Designing an Antibody Fv Against Glutaredoxin-Related Protein 5

The target is mitochondrial glutaredoxin-related protein 5 from an arthropod: MALKSGLSMAYKSLMRPSVVSQTRLYCRPLSAVATDEMKSKIDKLVANKKVVIFMKGDPQQPRCGFSNAVVQVLRMHGVDYDAHDVLSSEELRKGIKEYTSWPTIPQVFMNGEFVGGCDILLEKHQNGELIDELQKIGIKSALLESELSKDSTDK

The starting binder has a heavy chain (HC) and a light chain (LC), each numbered sequentially: VH: EVQLVQSGAEVKKPGESLKISCKGSGYNFLSYQIAWVRQMPGKGLEWMGMIDPYFSYIRYSPSFQGQVTISADKSITTAYLQWSSLKASDTAMYYCARANGTLRRGLDYWGQGTLVTVSS VL: DIVMTQTPLSSPVTLGQPASISCRSSQSLVSSGGNILLSWLQQRPGQPPRLLIYKASNRFSGVPDRFSGSGAGTDFTLKISRVEAEDVGVYYCMQNLQTPHTFGGGTKVEIK

Predicted starting complex, target first:
């Protein structure tokens, strides 16, 4: 439908007819060869830092609302973390979903253990579990520190 | 100082719409949730629902799902409770409260309440 | 939904004497992190509720030390060591372990 100005004037109104045939190409290499290699790569990625996330985009420019929400929660808590952009590699995108058996992005790891995606992290943030889980891995939430300081100065 | 200031009392007729407000101040509005609580005349407290204004994430009690709309405008640090068509049974005191689930303090600061009277 | 049951419904008390209010939940209020998500609220006549106790036993800022909370699992108690005139009102327990958050039916404390 979009008008292609000046582009290949032979056929201006034809819809692109056959990109469908390429949908399967990005799936095949991951299913046959990359599984064990990709698992080893992901093992190393999630072990590299106390908090590691797989997201669409990067923390400065999240590419979806769910990824942005995870970034904002971690920012509120002052968490130092590694982020991996799954849009930069289809092998990684498929691999992380297989690794966790979790169908969506973002995905959050703490001390190498999968915690959940956006909805789970938001719930933990809102019900206070996230502060406890961060403390278990040696991270003191900035929200806890701020509230303790405020409480000690209230009269 | 943490304050939640609610809009004034309302006298309405059945079938009319209504939107009452709760303005938070003295704290980072986006770091906490706002809950709405109903108290019918002579009765106890009922949790209606809660909004996280940063994420626009809203949870309703099943008893109130579809009966009211909870919303917020973060630019003016205000939460709202809204009816599209009031019933006489909506006559009650309505409180907003700051939900401090993150630090496990429950509903730590409360608004002064908005009395809604619905009568023919 | 977690059902919260308070007893007694009314607690007339002589000034200076203790008061004790019980709250029972239909299931444990202990979170996966080990926190007890039970609060106590006070509503004085004509006033909004205010928070007294959170996480079963922690006094909120500005709450006198004559108020104390205890309990674990499903059984909780609010105690007022020496009732003062300003303590007249209705006391509610509330759970915030899961939505919908739910309240007990309330206990009216009044002076004999």
């Amino acid at each position: 439908m979009a008008l292609k100005s000046g582009l290949s004037m032979a056929y201006k109104s034809l819809m692109r007819p056959s990109v469908v045939s390429q949908t399967r190409l990005y799936c095949r290499p991951l299913s046959a060869v990359a599984t064990d290699e990709m698992k080893s790569k992901i093992d190393k990625l999630v072990a590299n830092k106390k908090v590691v996330i797989f997201m669409k985009g990067d923390p400065q420019q999240p590419r979806c609302g769910f990824s942005n929400a995870v970034v904002q929660v971690l920012r509120m808590h002052g968490v130092d973390y590694d982020a991996h952009d799954v849009l930069s590699s289809e092998e990684l995108r498929k691999g992380i979903k297989e690794y966790t058996s979790w169908p969506t992005i973002p995905q959050v790891f703490m001390n190498g253990e999968f915690v959940g995606g956006c909805d789970i992290l938001l719930e933990k943030h809102q019900n206070g579990e996230l502060i406890d889980e961060l403390q278990k891995i040696g991270i003191k939430s900035a929200l806890l520190e701020s509230e303790l300081s405020k409480d000690s100065t209230d009269k | 100082e943490v304050q939640l200031v609610q809009s004034g009392a309302e006298v309405k007729k059945p079938g009319e719409s209504l939107k009452i407000s709760c303005k938070g101040s003295g704290y980072n509005f986006l770091s906490y949730q706002i809950a709405w609580v109903r108290q019918m005349p002579g009765k106890g407290l009922e949790w209606m629902g809660m909004i996280d204004p940063y994420f626009s994430y809203i949870r309703y009690s099943p008893s109130f799902q579809g009966q009211v709309t909870i919303s917020a405008d973060k630019s003016i640090t205000t939460a709202y409770l809204q009816w599209s068509s009031l019933k006489a049974s909506d006559t009650a005191m309505y409180y907003c409260a700051r939900a401090n689930g993150t630090l496990r303090r429950g509903l730590d600061y409360w608004g002064q309440g908005t009395l809604v009277t619905v009568s023919s | 939904d977690i059902v919260m049951t308070q007893t007694p419904l009314s607690s007339p008390v002589t000034l200076g004497q203790p008061a004790s209010i019980s709250c029972r939940s239909s299931q444990s209020l202990v979170s996966s992190g080990g926190n007890i998500l039970l609060s106590w609220l006070q509503q004085r006549p004509g006033q909004p509720p205010r928070l007294l106790i959170y996480k079963a036993s922690n006094r909120f800022s500005g709450v006198p030390d004559r108020f104390s909370g205890s309990g674990a699992g499903t059984d909780f108690t609010l105690k007022i060591s020496r009732v003062e005139a300003e303590d007249v009102g209705v006391y509610y327990c509330m759970q915030n372990l899961q939505t919908p958050h739910t309240f007990g039916g309330g206990t009216k404390v009044e002076i004999k």

Every structure and every change in binding here is a computed prediction, unconfirmed by measurement.

Problem. Can you tell me whether HC Asp52Gln, HC Tyr57Phe and LC Asn35His together improve affinity?

Solution. Yes, predicted affinity improves, and this candidate becomes the incumbent, the design we build on. The pose shifts. In CDR-H2, HC Gln52 still rests against target Gln126 but lacks the aspartate's hydrogen bond, while HC Phe57 loses the tyrosine's contact with that residue. In CDR-L1, LC His35 preserves a hydrogen bond to target Asp132. These contacts do not explain the gain.

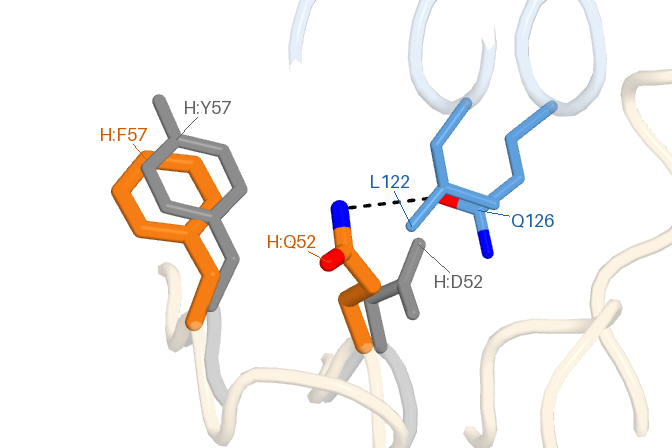
HC Tyr57Phe and Asp52Gln are shown near target Leu122 and Gln126, with old side chains gray, new ones orange and target residues blue. The close-ups each come from a single predicted structure, whose polar contacts are dashed; the text follows the consensus of the predictions, so the two can differ.

Problem. Relative to the incumbent, is a candidate with HC Tyr32Thr and LC Tyr54Asn tighter or looser?

Solution. Far looser, by prediction, and it cannot be placed reliably on the target. Neither HC Tyr32 in CDR-H1 nor LC Tyr54 in the framework holds a steady contact in the incumbent, so one or both rings may instead support the binding loops.

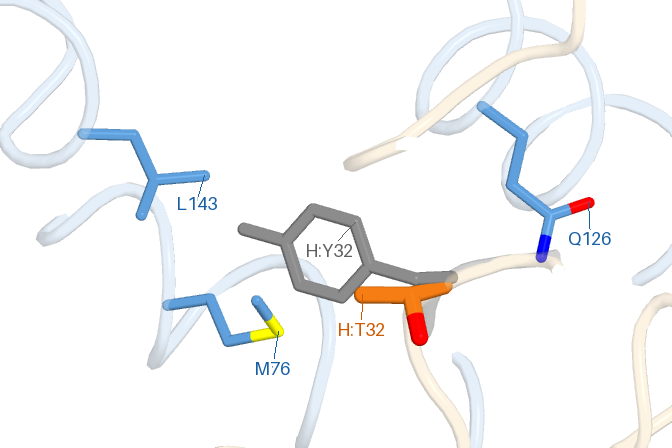
HC Tyr32Thr is laid onto the earlier pose, with target Met76, Gln126 and Leu143.

Problem. If HC Tyr54Leu and HC Leu103Ser were the only differences from the incumbent, would binding remain the same?

Solution. No, it is expected to decrease. In a shifted pose, HC Leu54 gains contact with target Met76, and HC Arg59 bonds to the backbone of target Asp119. In CDR-H3, HC Ser103 trades the leucine's packing against target Glu147 for a backbone hydrogen bond with Gln126. The lost packing may outweigh these additions.

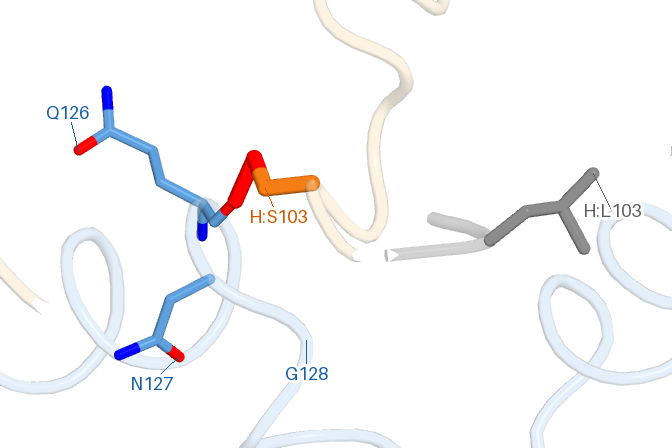
HC Leu103Ser appears with target Gln126, Asn127 and Gly128.

Problem. Does binding rise after HC Gln52Asp alone?

Solution. No, predicted binding falls sharply. The glutamine lies against target Gln126, whereas the shorter aspartate only grazes it. A carboxylate is costly to strip of water, which may make it a poor fit beside this neutral residue.

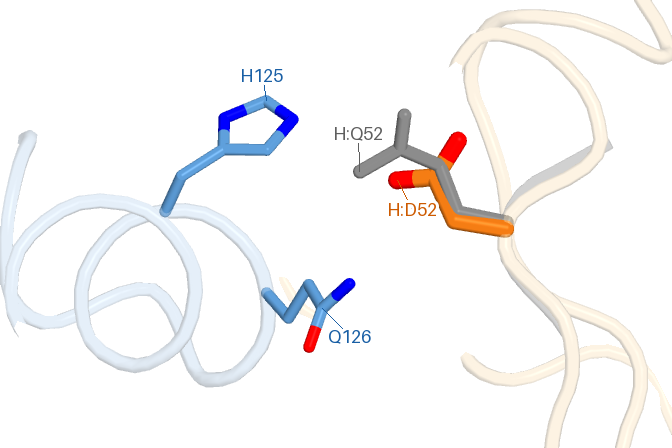
HC Gln52Asp is drawn beside target His125 and Gln126.

Problem. Is it fair to say that HC Leu30Ala with HC Gln52Asp outperforms the incumbent?

Solution. No, it is predicted to underperform. HC position 30 has no lasting contact before or after. HC Asp52 now hydrogen-bonds to target Gln126 in place of the glutamine's packing, so even that bond seems not to repay the cost of the charge.

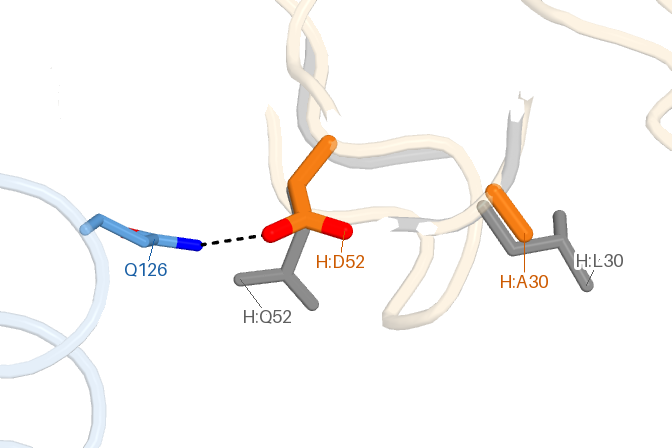
HC Gln52Asp and Leu30Ala are shown with target Gln126.

Problem. How would you rate HC Thr102Leu?

Solution. Most likely harmful to modelled binding. This CDR-H3 threonine hydrogen-bonds to the target backbone at His125 and Gln126 and nestles against His125 and Ile131. Leucine, in a shifted pose, touches target His125 and Leu143 but gives up the bonds and Ile131, apparently a poor exchange.

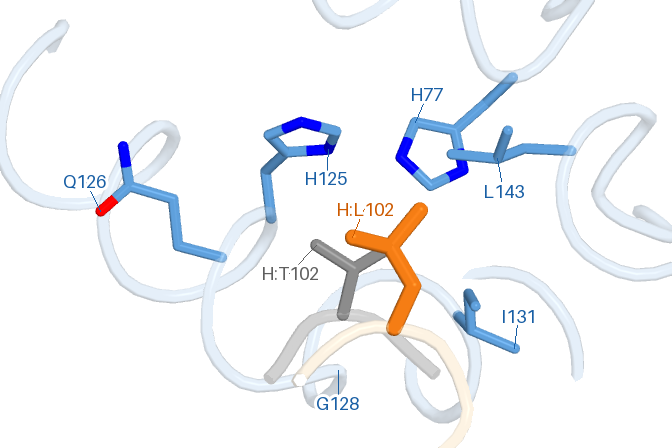
HC Thr102Leu is shown with target residues including His125, Gln126, Ile131 and Leu143.

Problem. Could you tell me whether HC Gln52Asn with LC Asn96Ala improves affinity?

Solution. Yes, computed affinity improves, and both mutations carry forward. HC Asn52 keeps the packing against target Gln126 and adds a hydrogen bond, although HC Gln33 loses that contact as the pose moves. Asparagine offers aspartate's length without its charge, which may help. LC position 96 in CDR-L3 has no steady contact either way, but may share the credit.

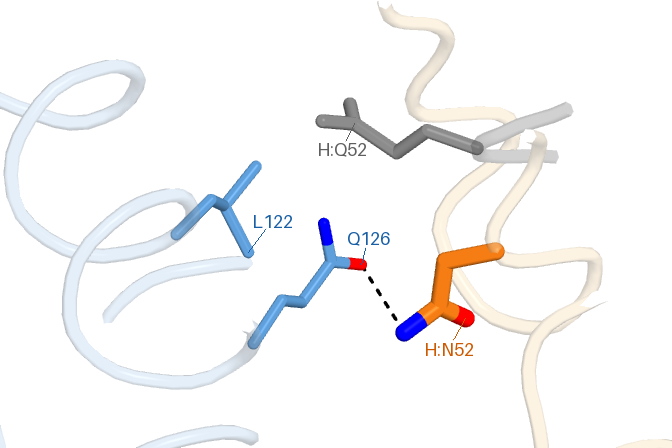
HC Gln52Asn appears beside target Leu122 and Gln126.

Problem. Is the LC Ser31Tyr candidate a tighter or a looser binder than the incumbent?

Solution. Much looser, as modelled. The CDR-L1 serine only brushes target Asp132, and tyrosine gains a hydrogen bond to Glu129. But the binder shifts: HC Asn52, Tyr54 and Phe55 lose their packing against target Gln126, Met76 and Ala69, respectively. New contacts from HC Asn28 and Leu30 around target Met76 seem not to compensate.

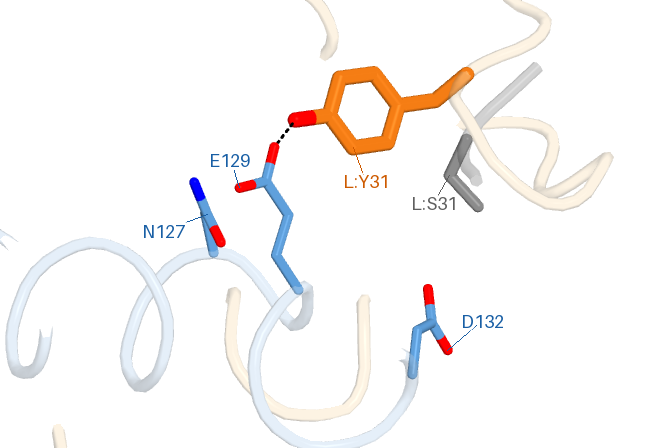
LC Ser31Tyr is drawn with target Asn127, Glu129 and Asp132.

Problem. With only HC Phe57Lys and HC Arg104His changed, would binding stay the same?

Solution. No, it is predicted to decrease greatly, and no trustworthy pose emerges. In the incumbent, HC Phe57 covers target Leu122 and Gln126, while HC Arg104 forms a salt bridge with target Asp132 and bonds to the backbone of Asn127 and Gly128. Lysine lacks the ring, and histidine is shorter than arginine and mostly uncharged, so either could be responsible.

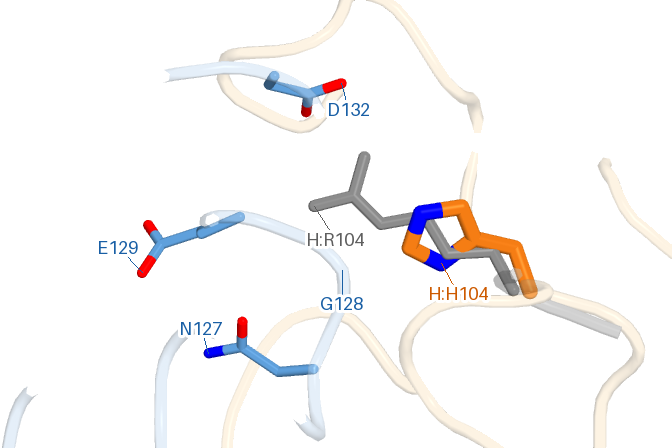
HC Arg104His is laid onto the earlier pose, with target Asn127, Gly128, Glu129 and Asp132.

Problem. Can you determine whether binding rises after LC Leu37Ile?

Solution. Yes, predicted binding rises, making this the incumbent. Neither side chain at this CDR-L1 position steadily touches the target, yet target Glu129 gains a salt bridge from HC Arg104 and a hydrogen bond from LC Ser32. The effect is presumably indirect, through the seating of nearby loops.

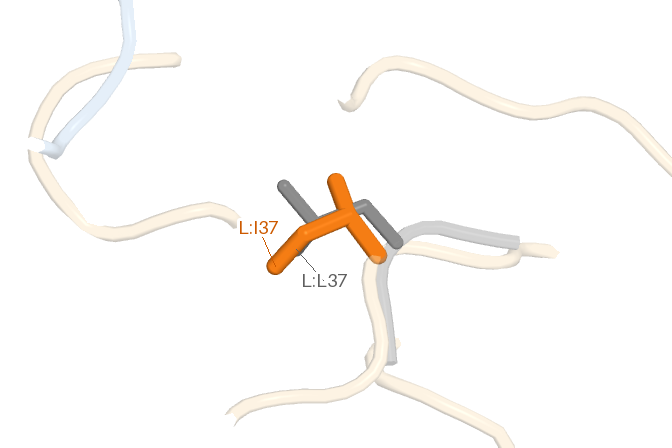
LC Leu37Ile is shown with no target residue near enough to draw.

Problem. Would you say that HC Ser56Asn with HC Thr102Ile outperforms the incumbent?

Solution. Yes, it is computed to bind better, and both mutations stay. HC Asn56, like the serine, makes no steady contact. HC Ile102 exchanges the threonine's hydrogen bonds for packing against target Ile131, Leu143, Leu144 and Glu147. HC Gly101 loses its backbone bond to target Gly128, while HC Phe57 and Leu103 reach target Asp119 and Leu148, respectively. Unlike leucine, isoleucine shares threonine's beta branching, which may suit this largely hydrophobic patch, though it is not tested alone.

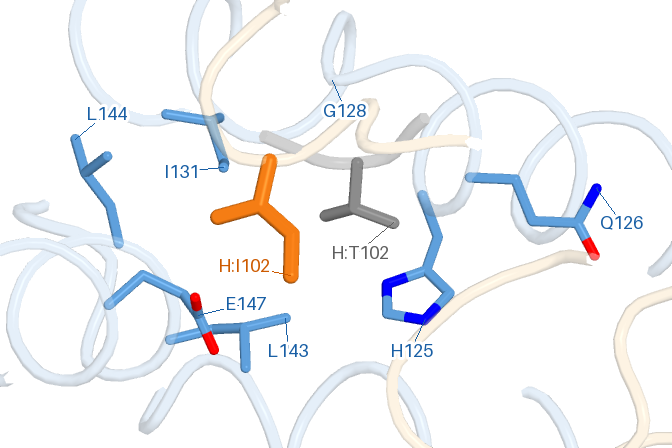
HC Thr102Ile appears with target residues including Ile131, Leu143, Leu144 and Glu147.

Problem. How do you rate HC Asn28Asp, HC Gln33Tyr and HC Leu107Phe together?

Solution. Most likely beneficial to predicted binding, and all three join the incumbent. In CDR-H1, HC Tyr33 spans target His125 and Gln126, where glutamine meets only Gln126. HC Asp28 just reaches target Lys150, and HC position 107 stays out of steady contact. Elsewhere, HC Asn52, HC Tyr54 and LC Ser31 gain packing, while HC Phe55 and Phe57 lose some. The broad tyrosine ring is a plausible contributor.

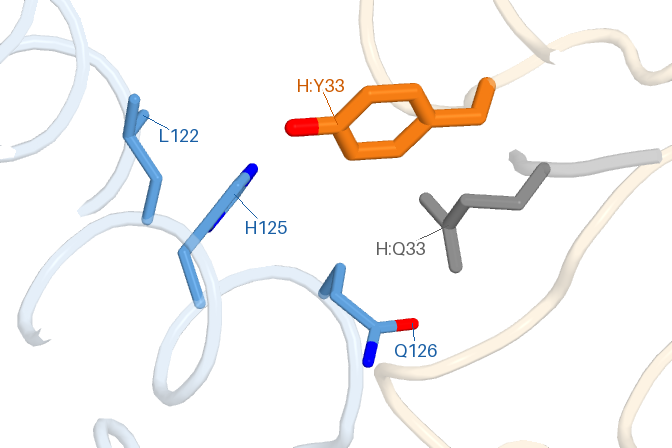
HC Gln33Tyr is drawn with target Leu122, His125 and Gln126.

Problem. Can anyone tell me whether the reversion HC Asp28Asn improves affinity?

Solution. No, predicted affinity is about steady, and the incumbent keeps HC Asp28. The glancing contact with target Lys150 disappears at little cost, suggesting that the previous gain comes from HC Tyr33, HC Phe107 or both.

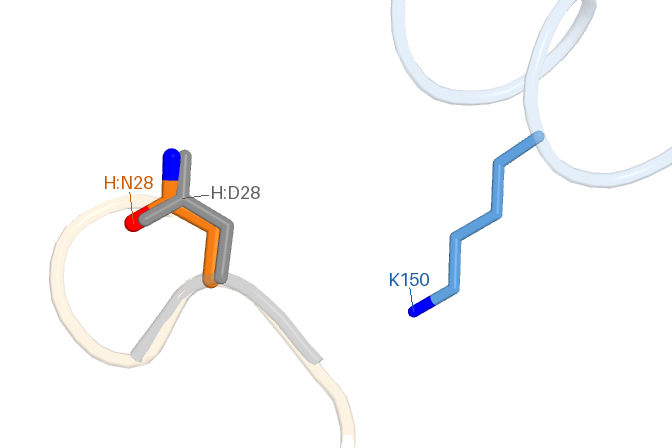
HC Asp28Asn is shown with target Lys150.

Problem. Do HC Leu30Asp, HC Tyr32Phe and HC Leu103Ile make a tighter or a looser binder?

Solution. A far looser one, by prediction. HC Tyr32 by now hydrogen-bonds to target Glu147 and leans against it, whereas phenylalanine, lacking the hydroxyl, hardly reaches it. HC Ile103 retains contact with target Glu147, and HC Asp30, like the leucine, skims target Met76. Contacts also rearrange around target Gln72, Arg75, Met76 and His125. The missing hydroxyl is a reasonable suspect, but the mutations are not separated.

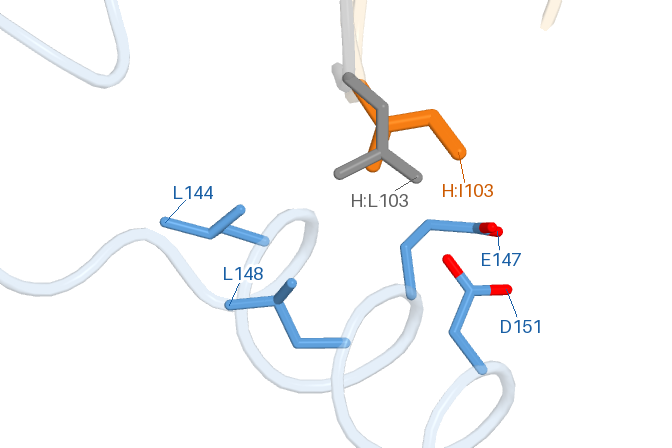
HC Leu103Ile appears with target Leu144, Glu147, Leu148 and Asp151.

The best design is therefore the twelfth candidate, predicted to bind far better than the start. It carries HC Asn28Asp, Gln33Tyr, Asp52Asn, Ser56Asn, Tyr57Phe, Thr102Ile and Leu107Phe, with LC Asn35His, Leu37Ile and Asn96Ala.

Its sequence is: VH: EVQLVQSGAEVKKPGESLKISCKGSGYDFLSYYIAWVRQMPGKGLEWMGMINPYFNFIRYSPSFQGQVTISADKSITTAYLQWSSLKASDTAMYYCARANGILRRGFDYWGQGTLVTVSS VL: DIVMTQTPLSSPVTLGQPASISCRSSQSLVSSGGHIILSWLQQRPGQPPRLLIYKASNRFSGVPDRFSGSGAGTDFTLKISRVEAEDVGVYYCMQALQTPHTFGGGTKVEIK

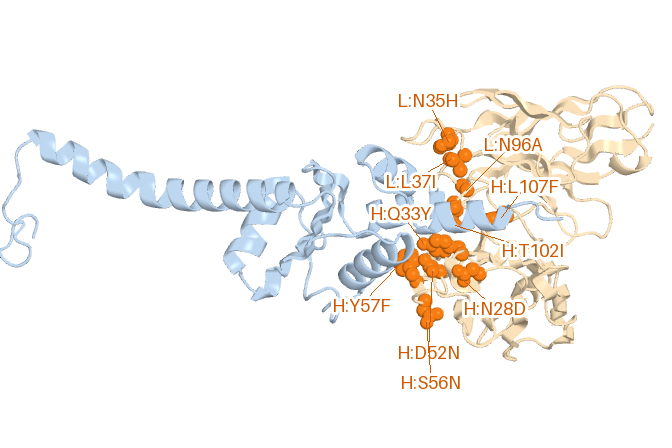
The final complex shows the target in pale blue and the binder in pale orange, with side chains that differ from the start as orange spheres.

What, then, does this target want? The predictions favor designs with aromatic rings against its helices: HC Tyr33 at target His125 and Gln126, HC Tyr54 and Phe55 along Ala69 to Met76, and HC Phe57 at Leu122. They favor a neutral amide at HC position 52 and a beta-branched hydrophobic residue at HC position 102, facing target Ile131, Leu143 and Leu144. The target's acids take donors and positive charges: HC Tyr32 at Glu147, where HC Leu103 also packs, HC Arg104 at Asp132, and HC Arg59 at Glu123. Small LC serines at positions 31 and 32 meet target Glu129, with LC Ile37 apparently helping indirectly, while CDR-L3 hydrogen-bonds around target Gln126.

The predictions disfavor HC Asp52, HC Leu102 and LC Tyr31, each tested alone. Less certainly, since those mutations come in combinations, they also argue against replacing HC Tyr32, Leu103 or Arg104.